# Shaping a minibinder against a YdhG-like domain

A tryptophan sits in a loop of the target, a bacterial YdhG-like domain-containing protein, beside strands rich in aromatic side chains. A helical minibinder of 83 residues is modelled against this surface.

Target sequence: MNPKVDRFFNEAARWKEEYIAMRTIALECNLREELKWGYPCYVYEGKNIVLIHGFKHYCGLLFFKGALLKDPKGILTRQSENVQAQRQVRFTNVREIRKLRKTLKEYIREAVEAEEAGLKVPKKKTSDYPVAPEFQKRLDRNKALQAAFNALTPGRQRGYLFYFSQAKQSKTREARVERCIPRILEGKGLDD

Starting binder: MVTEEEVKEVLRELKEEGVDDPYDVLERLFERFGYDPQPFAMFVAVGPEAGEEKYEEEQGKPYESAPPAAKLILRLFLDYIGE

Folding the sequences together gives this model.
Amino acid sequence: MNPKVDRFFNEAARWKEEYIAMRTIALECNLREELKWGYPCYVYEGKNIVLIHGFKHYCGLLFFKGALLKDPKGILTRQSENVQAQRQVRFTNVREIRKLRKTLKEYIREAVEAEEAGLKVPKKKTSDYPVAPEFQKRLDRNKALQAAFNALTPGRQRGYLFYFSQAKQSKTREARVERCIPRILEGKGLDD
Amino acid sequence: MVTEEEVKEVLRELKEEGVDDPYDVLERLFERFGYDPQPFAMFVAVGPEAGEEKYEEEQGKPYESAPPAAKLILRLFLDYIGE
Repeated sequence: MNPKVDRFFNEAARWKEEYIAMRTIALECNLREELKWGYPCYVYEGKNIVLIHGFKHYCGLLFFKGALLKDPKGILTRQSENVQAQRQVRFTNVREIRKLRKTLKEYIREAVEAEEAGLKVPKKKTSDYPVAPEFQKRLDRNKALQAAFNALTPGRQRGYLFYFSQAKQSKTREARVERCIPRILEGKGLDD
Repeated sequence: MVTEEEVKEVLRELKEEGVDDPYDVLERLFERFGYDPQPFAMFVAVGPEAGEEKYEEEQGKPYESAPPAAKLILRLFLDYIGE
């Protein structure tokens, strides 16, 4: 029992019943309870397993390496493409949590087993992202562009590749590529 | 003043030390430059857009008003862990 964590639950107003229900489930899995970043965090041998948190419209149980879980019930949510390892299960009432008690314990146990096995979440490399044909053509014909793109950080490279490939029409992809070439040549990312 | 090169050097040091948990990297990186990692921790879990919403909800002020150095550190950190 950690006094700072006890205070979090005692002082909670929004989601209080939901937080307590998730706490009960996490403690049943023999995890160490700590307060991290203002939230209850459940730790196995120094490794963060799950964290309880809340937002304006939902609360949830965050799995630090949720990408490694099989998720047979299909309840894990990936917030965005930039979130490679973390997954969360979202709740809007305590009944949802109680209904999933057994499933959540199984998921937590699976997460612990993954840590015991030393499993790591594979990071997507830039080469795993599709290159729009319209961009590939420009790279092939412009060595300065190719060099400038290759010199960007991997995150900036992936940002451009994703942005170009999102467009369904070739004309739109061409326009996006053309607009971004000066920025790439300047060493800038999409949102710099 | 915090520069991109200084942040990248610290990230390189942490990688060489074998610090591979994103939240451990976050804490070590922000503390190295004297910034509190707490307002930014949820960015790891939920990405930039939802992370900015969480920041504004908890801090009671726009994300734009966050210290420019902290925002630079966060941007480079998120790029690093997205590798």

All structures and binding changes here are computational predictions, not experimental observations.

That tryptophan, target Trp37, initially touches binder Tyr23, Glu27, Gln38 and Ala41. The binder's third and fourth helices lie against the target's strands, while its fifth reaches toward target Gly155 and Arg156. Each variant mutates the baseline, meaning the best binder so far, and is compared with it.

## The tryptophan loop and neighboring strands

The first variant, E4I with A41Y, is predicted to destabilize the complex. Isoleucine in helix 1 cannot keep Glu4's salt bridge to target Arg156, and tyrosine puts a large ring in helix 3 where Ala41 rests against target Trp37. Lost attraction or crowding could be responsible, but the variant has no reliable pose to inspect.

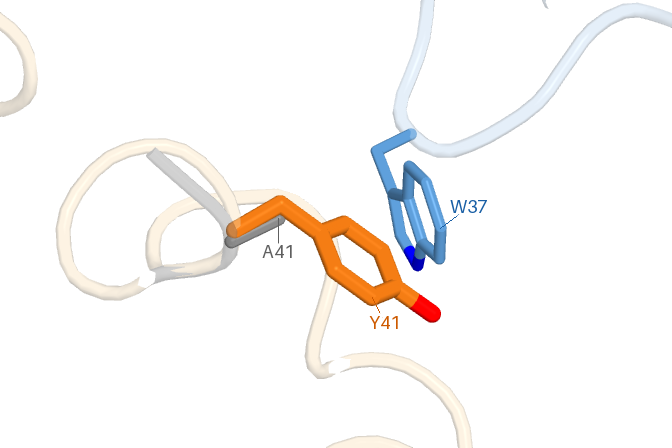
A41Y near target Trp37, with the variant laid onto the earlier pose, the old side chain gray, the new one orange and the target blue. Each close-up shows one of several predicted models, with close polar atoms joined by dashes; the discussion ignores those that don't recur across predictions.

Pairing A45L with E58F is also predicted to destabilize the complex. In the baseline, Ala45 of helix 3 touches target Leu62, and Glu58 of helix 4 hydrogen-bonds to target Tyr39. Leucine adds bulk, while phenylalanine cannot make that bond. The variant's placement is uncertain, and the two effects cannot be separated.

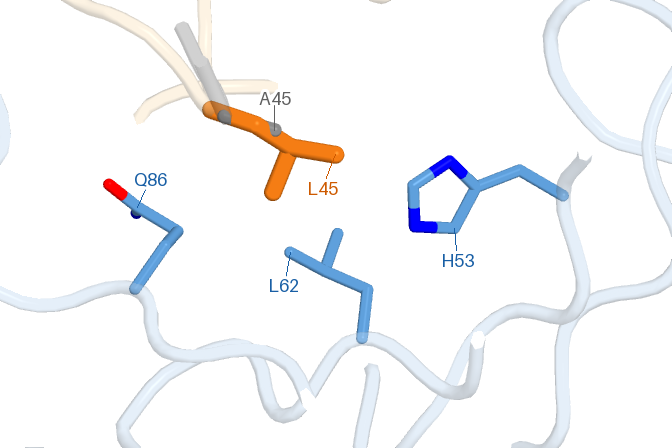
A45L overlaid on the earlier pose, beside target His53, Leu62 and Gln86.

With V46F and G82F, predicted stability is essentially unchanged. Phe46 in helix 3 keeps valine's contacts with target Phe55 and Gln79 and also reaches target His53, Leu62 and Gln88. Phe82 in helix 5 adds contact with target Asn82. However, binder Tyr23 loses target Gln86 and binder Met42 loses target His53, perhaps offsetting the gains. The starting design remains the baseline.

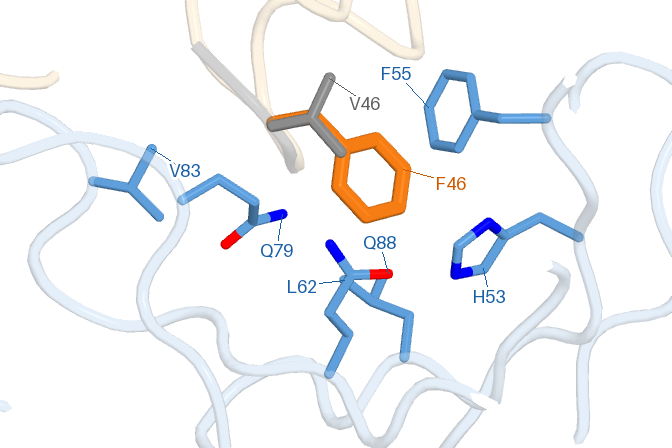
V46F among target His53, Phe55, Leu62, Gln79 and Gln88.

Q38S and V46I together are predicted to stabilize the complex, and both enter the baseline. The shorter Ser38, in a binder loop, still touches target Trp37. Ile46 retains target Phe55 and Gln79 as partners, and its extra carbon may fill that space more snugly. Elsewhere, binder Ala45 meets target Gln86, and binder Asp79 gains a salt bridge to target Arg156. The credit belongs to the pair.

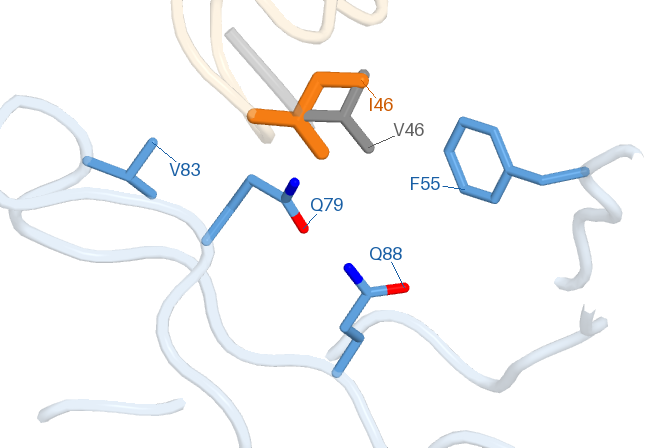
V46I beside target Phe55, Gln79, Val83 and Gln88.

## The charged flank and helix 2

Combining E4Q with L76K leaves predicted stability about the same, so neither is kept. In this baseline Glu4 has no lasting target contact, and neither does its neutral replacement. Leu76 in helix 5 only grazes target Arg156, and lysine finds no steady partner. Binder Arg75 is no longer close to the like-charged target Arg156, without evident net benefit.

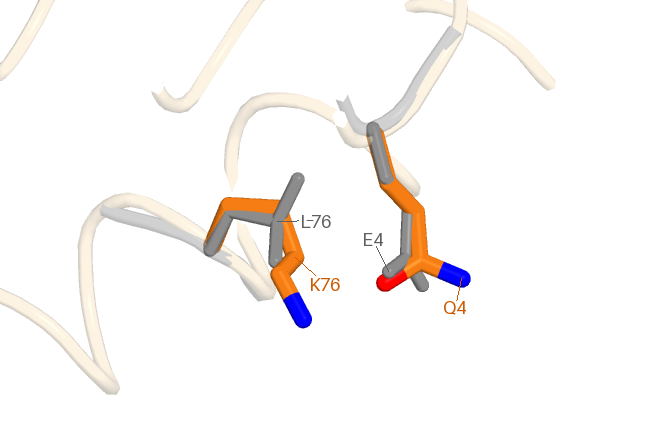
L76K and E4Q, with the old binder laid onto the new pose and no target residue near enough to draw.

The variant carrying E4R and P48F is predicted to destabilize the complex severely. Arginine reverses the charge at a position that initially paired with target Arg156. Phenylalanine replaces a compact, rigid proline in helix 4 that just brushes target Asn82 and Asp191. Repulsion, crowding or altered helix geometry are all plausible, but no dependable pose emerges to distinguish them.

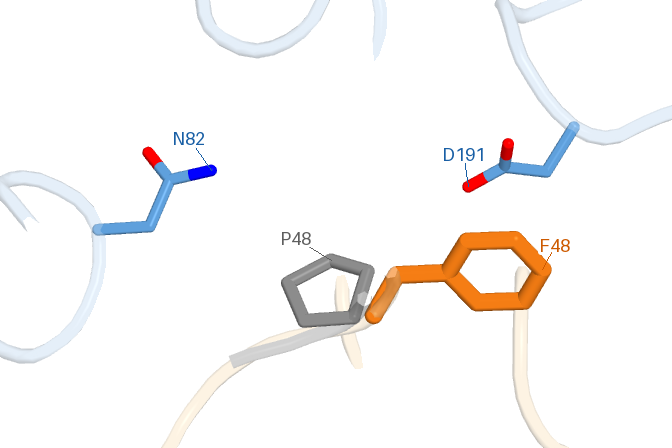
P48F overlaid on the earlier pose, near target Asn82 and Asp191.

E27D with G82D is predicted to stabilize the complex greatly, and this variant becomes the baseline. Asp27 in helix 2 keeps the hydrogen bond to target Trp37 and also nestles against it. Asp82 preserves the bond that glycine's backbone now makes to target Arg158, and adds contact with target Gly155. A shorter acid may fit the tryptophan better, and a negative charge may suit the arginine-bearing target helix, though neither mutation is tested alone.

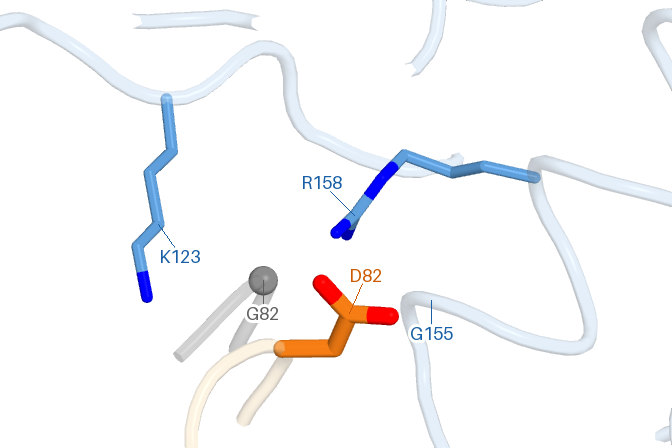
G82D with target Lys123, Gly155 and Arg158.

## The aromatic face and its edges

Y23M plus E58K is predicted to destabilize the complex. Met23 in helix 2 still touches target Trp37 and Phe64 but lacks tyrosine's hydrogen bond to target Gln86. Lys58 gives up glutamate's hydrogen bond and packing with target Tyr39. The binder also shifts, with its Met42 leaving target His53 and its Ala45 leaving target Leu62. New contacts elsewhere apparently fail to compensate.

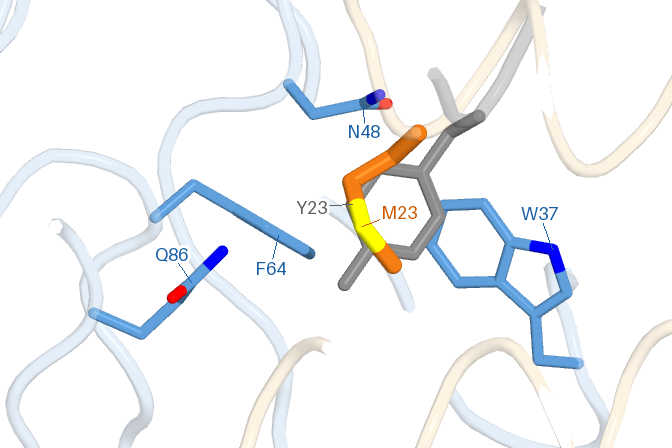
Y23M among target Trp37, Asn48, Phe64 and Gln86.

Little change in stability is predicted for V44P with D82E, and the baseline stands. Val44 in helix 3 only skims target Gln86, whereas Pro44 lies against target Phe55. The longer Glu82 loses aspartate's contacts with target Gly155 and Arg158. Proline often distorts helices, and the binder adopts a different pose, so these local contacts do not explain the even result.

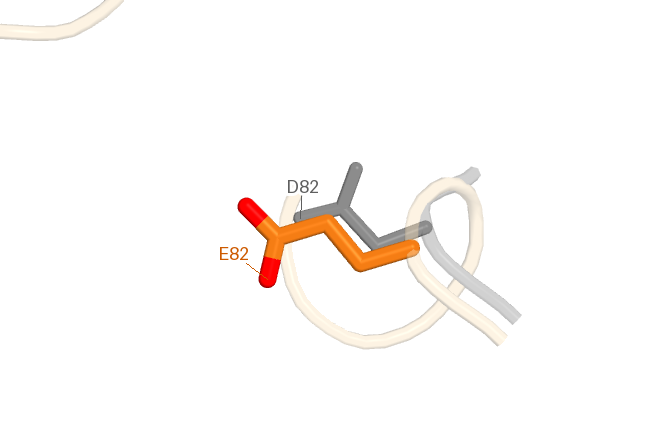
D82E, with the old binder superimposed on the new pose and no target residue close enough to show.

Together, D21S and I46V are predicted to destabilize the complex sharply. Asp21, in a binder loop, has only a glancing contact with target Asn48, and serine makes no steady one. Val46 touches target Phe55 and Gln79 just as isoleucine does. The contacts hardly account for so large a loss. Looser packing by valine would agree with the earlier V46I variant, but removing the loop's charge may also matter.

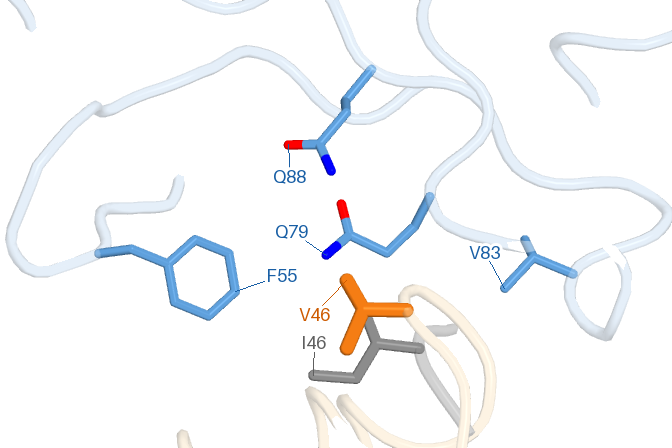
I46V next to target Phe55, Gln79, Val83 and Gln88.

For D27M with S38Y, the prediction is a strongly destabilized complex. Both baseline residues lie against target Trp37. Methionine removes the carboxylate that can accept a hydrogen bond there, while tyrosine demands far more room than serine. Either could spoil the fit around the tryptophan, although the variant cannot be placed with confidence.

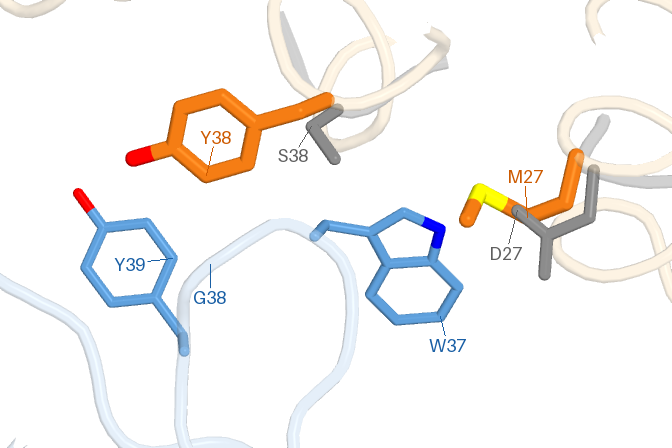
S38Y and D27M overlaid on the earlier pose, by target Trp37, Gly38 and Tyr39.

Y23I combined with A45L is predicted to stabilize the complex, and both are carried forward. Ile23 keeps target Trp37 but relinquishes target Phe64 and Gln86. Leu45 takes up the Phe64 contact in place of alanine's contacts with target Leu62 and Gln86. Binder Asp20 also regains a salt bridge to target Lys120, and binder Ile46 reaches target His53, though binder Glu57 loses its contacts.

Shrinking one side chain may make room for enlarging the other. The earlier loss with A45L could therefore reflect either the tyrosine still at position 23 or the accompanying E58F.

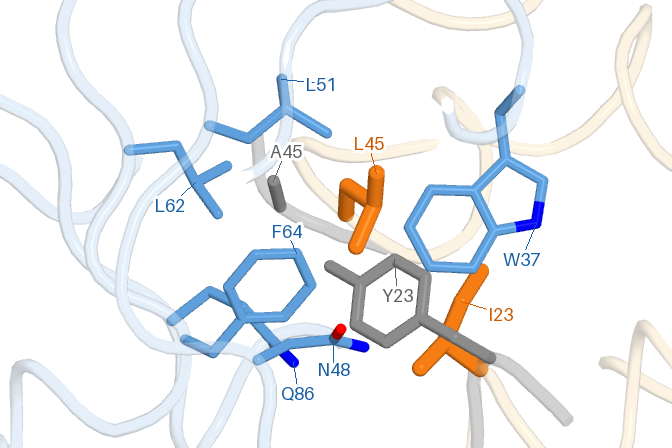
A45L and Y23I among target Trp37, Leu51, Leu62, Phe64 and Gln86.

## Helices 3 and 4 across the strands

Introducing A50Y and E58T is predicted to destabilize the complex greatly. Both sit in helix 4. Tyr50 touches target Phe55, as alanine already does, while the short Thr58 loses the hydrogen bond to target Tyr39. The pose shifts, and binder Lys54 parts from target Tyr39 and the backbone of target Gly54. Every variant replacing Glu58 fares worse, suggesting that its bond matters, though each carries another mutation.

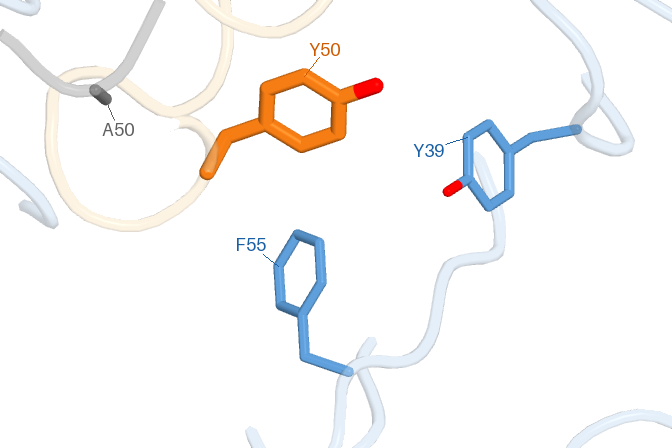
A50Y near target Tyr39 and Phe55, with the old binder laid onto the new pose.

The complex is predicted to be destabilized by S38T with M42Y. Thr38 still touches target Trp37. Tyr42 in helix 3 keeps methionine's contacts with target Tyr39, His53 and Phe55, and even hydrogen-bonds to the histidine. Yet binder Ile46 loses target His53, and binder Ala50 and Glu53 lose target Phe55. A rigid ring may displace neighbors that flexible methionine accommodates.

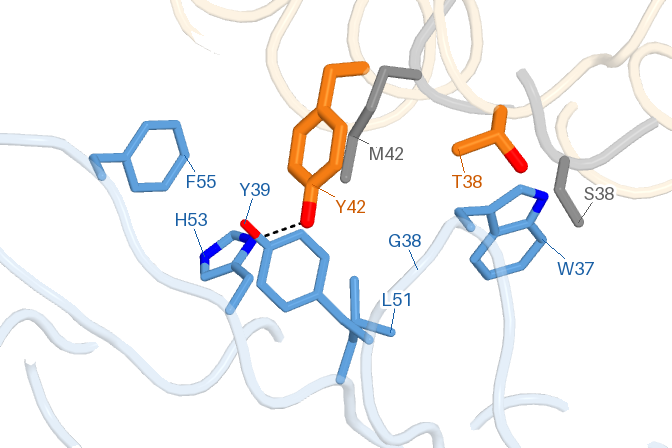
M42Y and S38T with target Trp37, Tyr39, His53 and Phe55.

L45Y and D82H bring a large predicted destabilization. Tyr45 trades target Phe64 for target Phe55, Leu62, Gln79 and Gln88, hydrogen-bonding to Gln79 in a different binder pose. His82 holds no steady contact, whereas Asp82 in this baseline touches target Gly155 and makes both a backbone hydrogen bond and a salt bridge to target Arg158. More partners at one position evidently need not improve the whole interface.

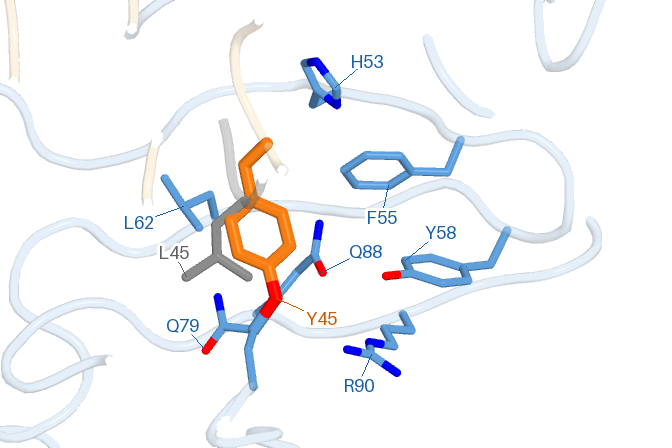
L45Y near target Phe55, Leu62, Gln79 and Gln88, with the old binder laid onto the new pose.

M42V alongside V44I is predicted to destabilize the complex heavily. Met42 spans target Tyr39, His53 and Phe55, probably beyond valine's reach, while Val44 only skirts target Val83 and Gln86. Lost packing at position 42 is a reasonable suspect, and another beta-branched residue may weaken helix 3, but there is no trustworthy pose to check.

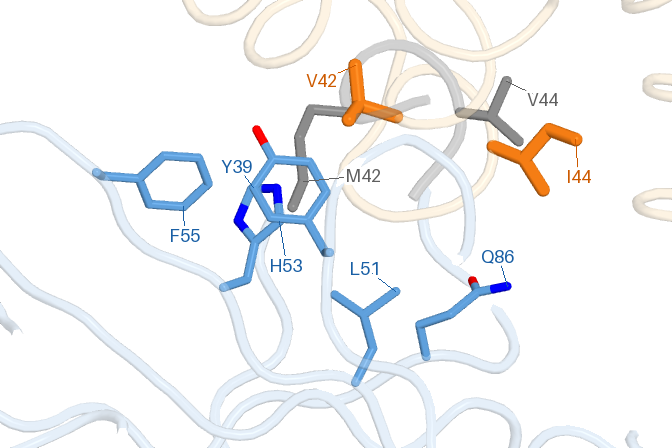
M42V and V44I overlaid on the earlier pose, near target Tyr39, His53, Phe55 and Gln86.

## The whole interface

The best design overall carries Y23I, E27D, Q38S, A45L, V46I and G82D. Its interface is modelled with confidence, and its complex is predicted to be far more stable than the starting one.

Final binder: MVTEEEVKEVLRELKEEGVDDPIDVLDRLFERFGYDPSPFAMFVLIGPEAGEEKYEEEQGKPYESAPPAAKLILRLFLDYIDE

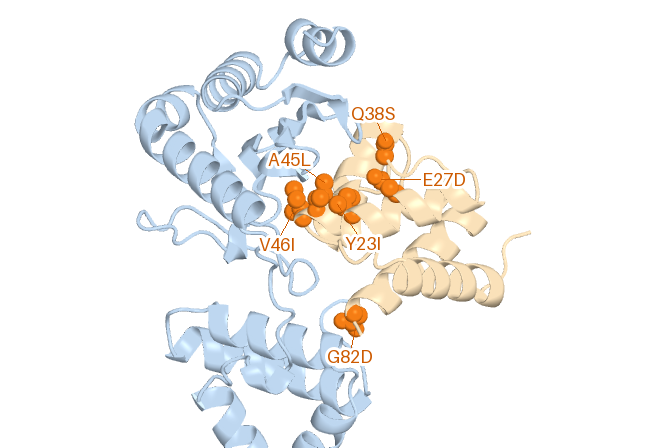
The final complex, with the target pale blue, the binder pale orange and side chains that differ from the start as orange spheres.

Because mutations come in pairs, preferences at single positions remain inferences. Around target Trp37, the predictions favor compact binder residues: a hydrogen-bonding Asp27, small Ser38 and Ala41, and Ile23 when paired with Leu45. Across the target's His53, Phe55 and Phe64, they favor nonaromatic hydrophobic side chains, namely binder Met42, Leu45 and Ile46, with a small Ala50 alongside.

At the edges, the favored design keeps binder Glu58 and Lys54 against target Tyr39, and sets binder Asp82 and Asp20 opposite target Arg158 and Lys120, respectively. The predictions argue against removing the acids at binder positions 27, 58 and 82, shortening Met42 or Ile46, or placing aromatic rings at positions 38, 41, 42, 45, 48 and 50. On this already aromatic surface, they favor a close hydrophobic fit bordered by well-placed acids.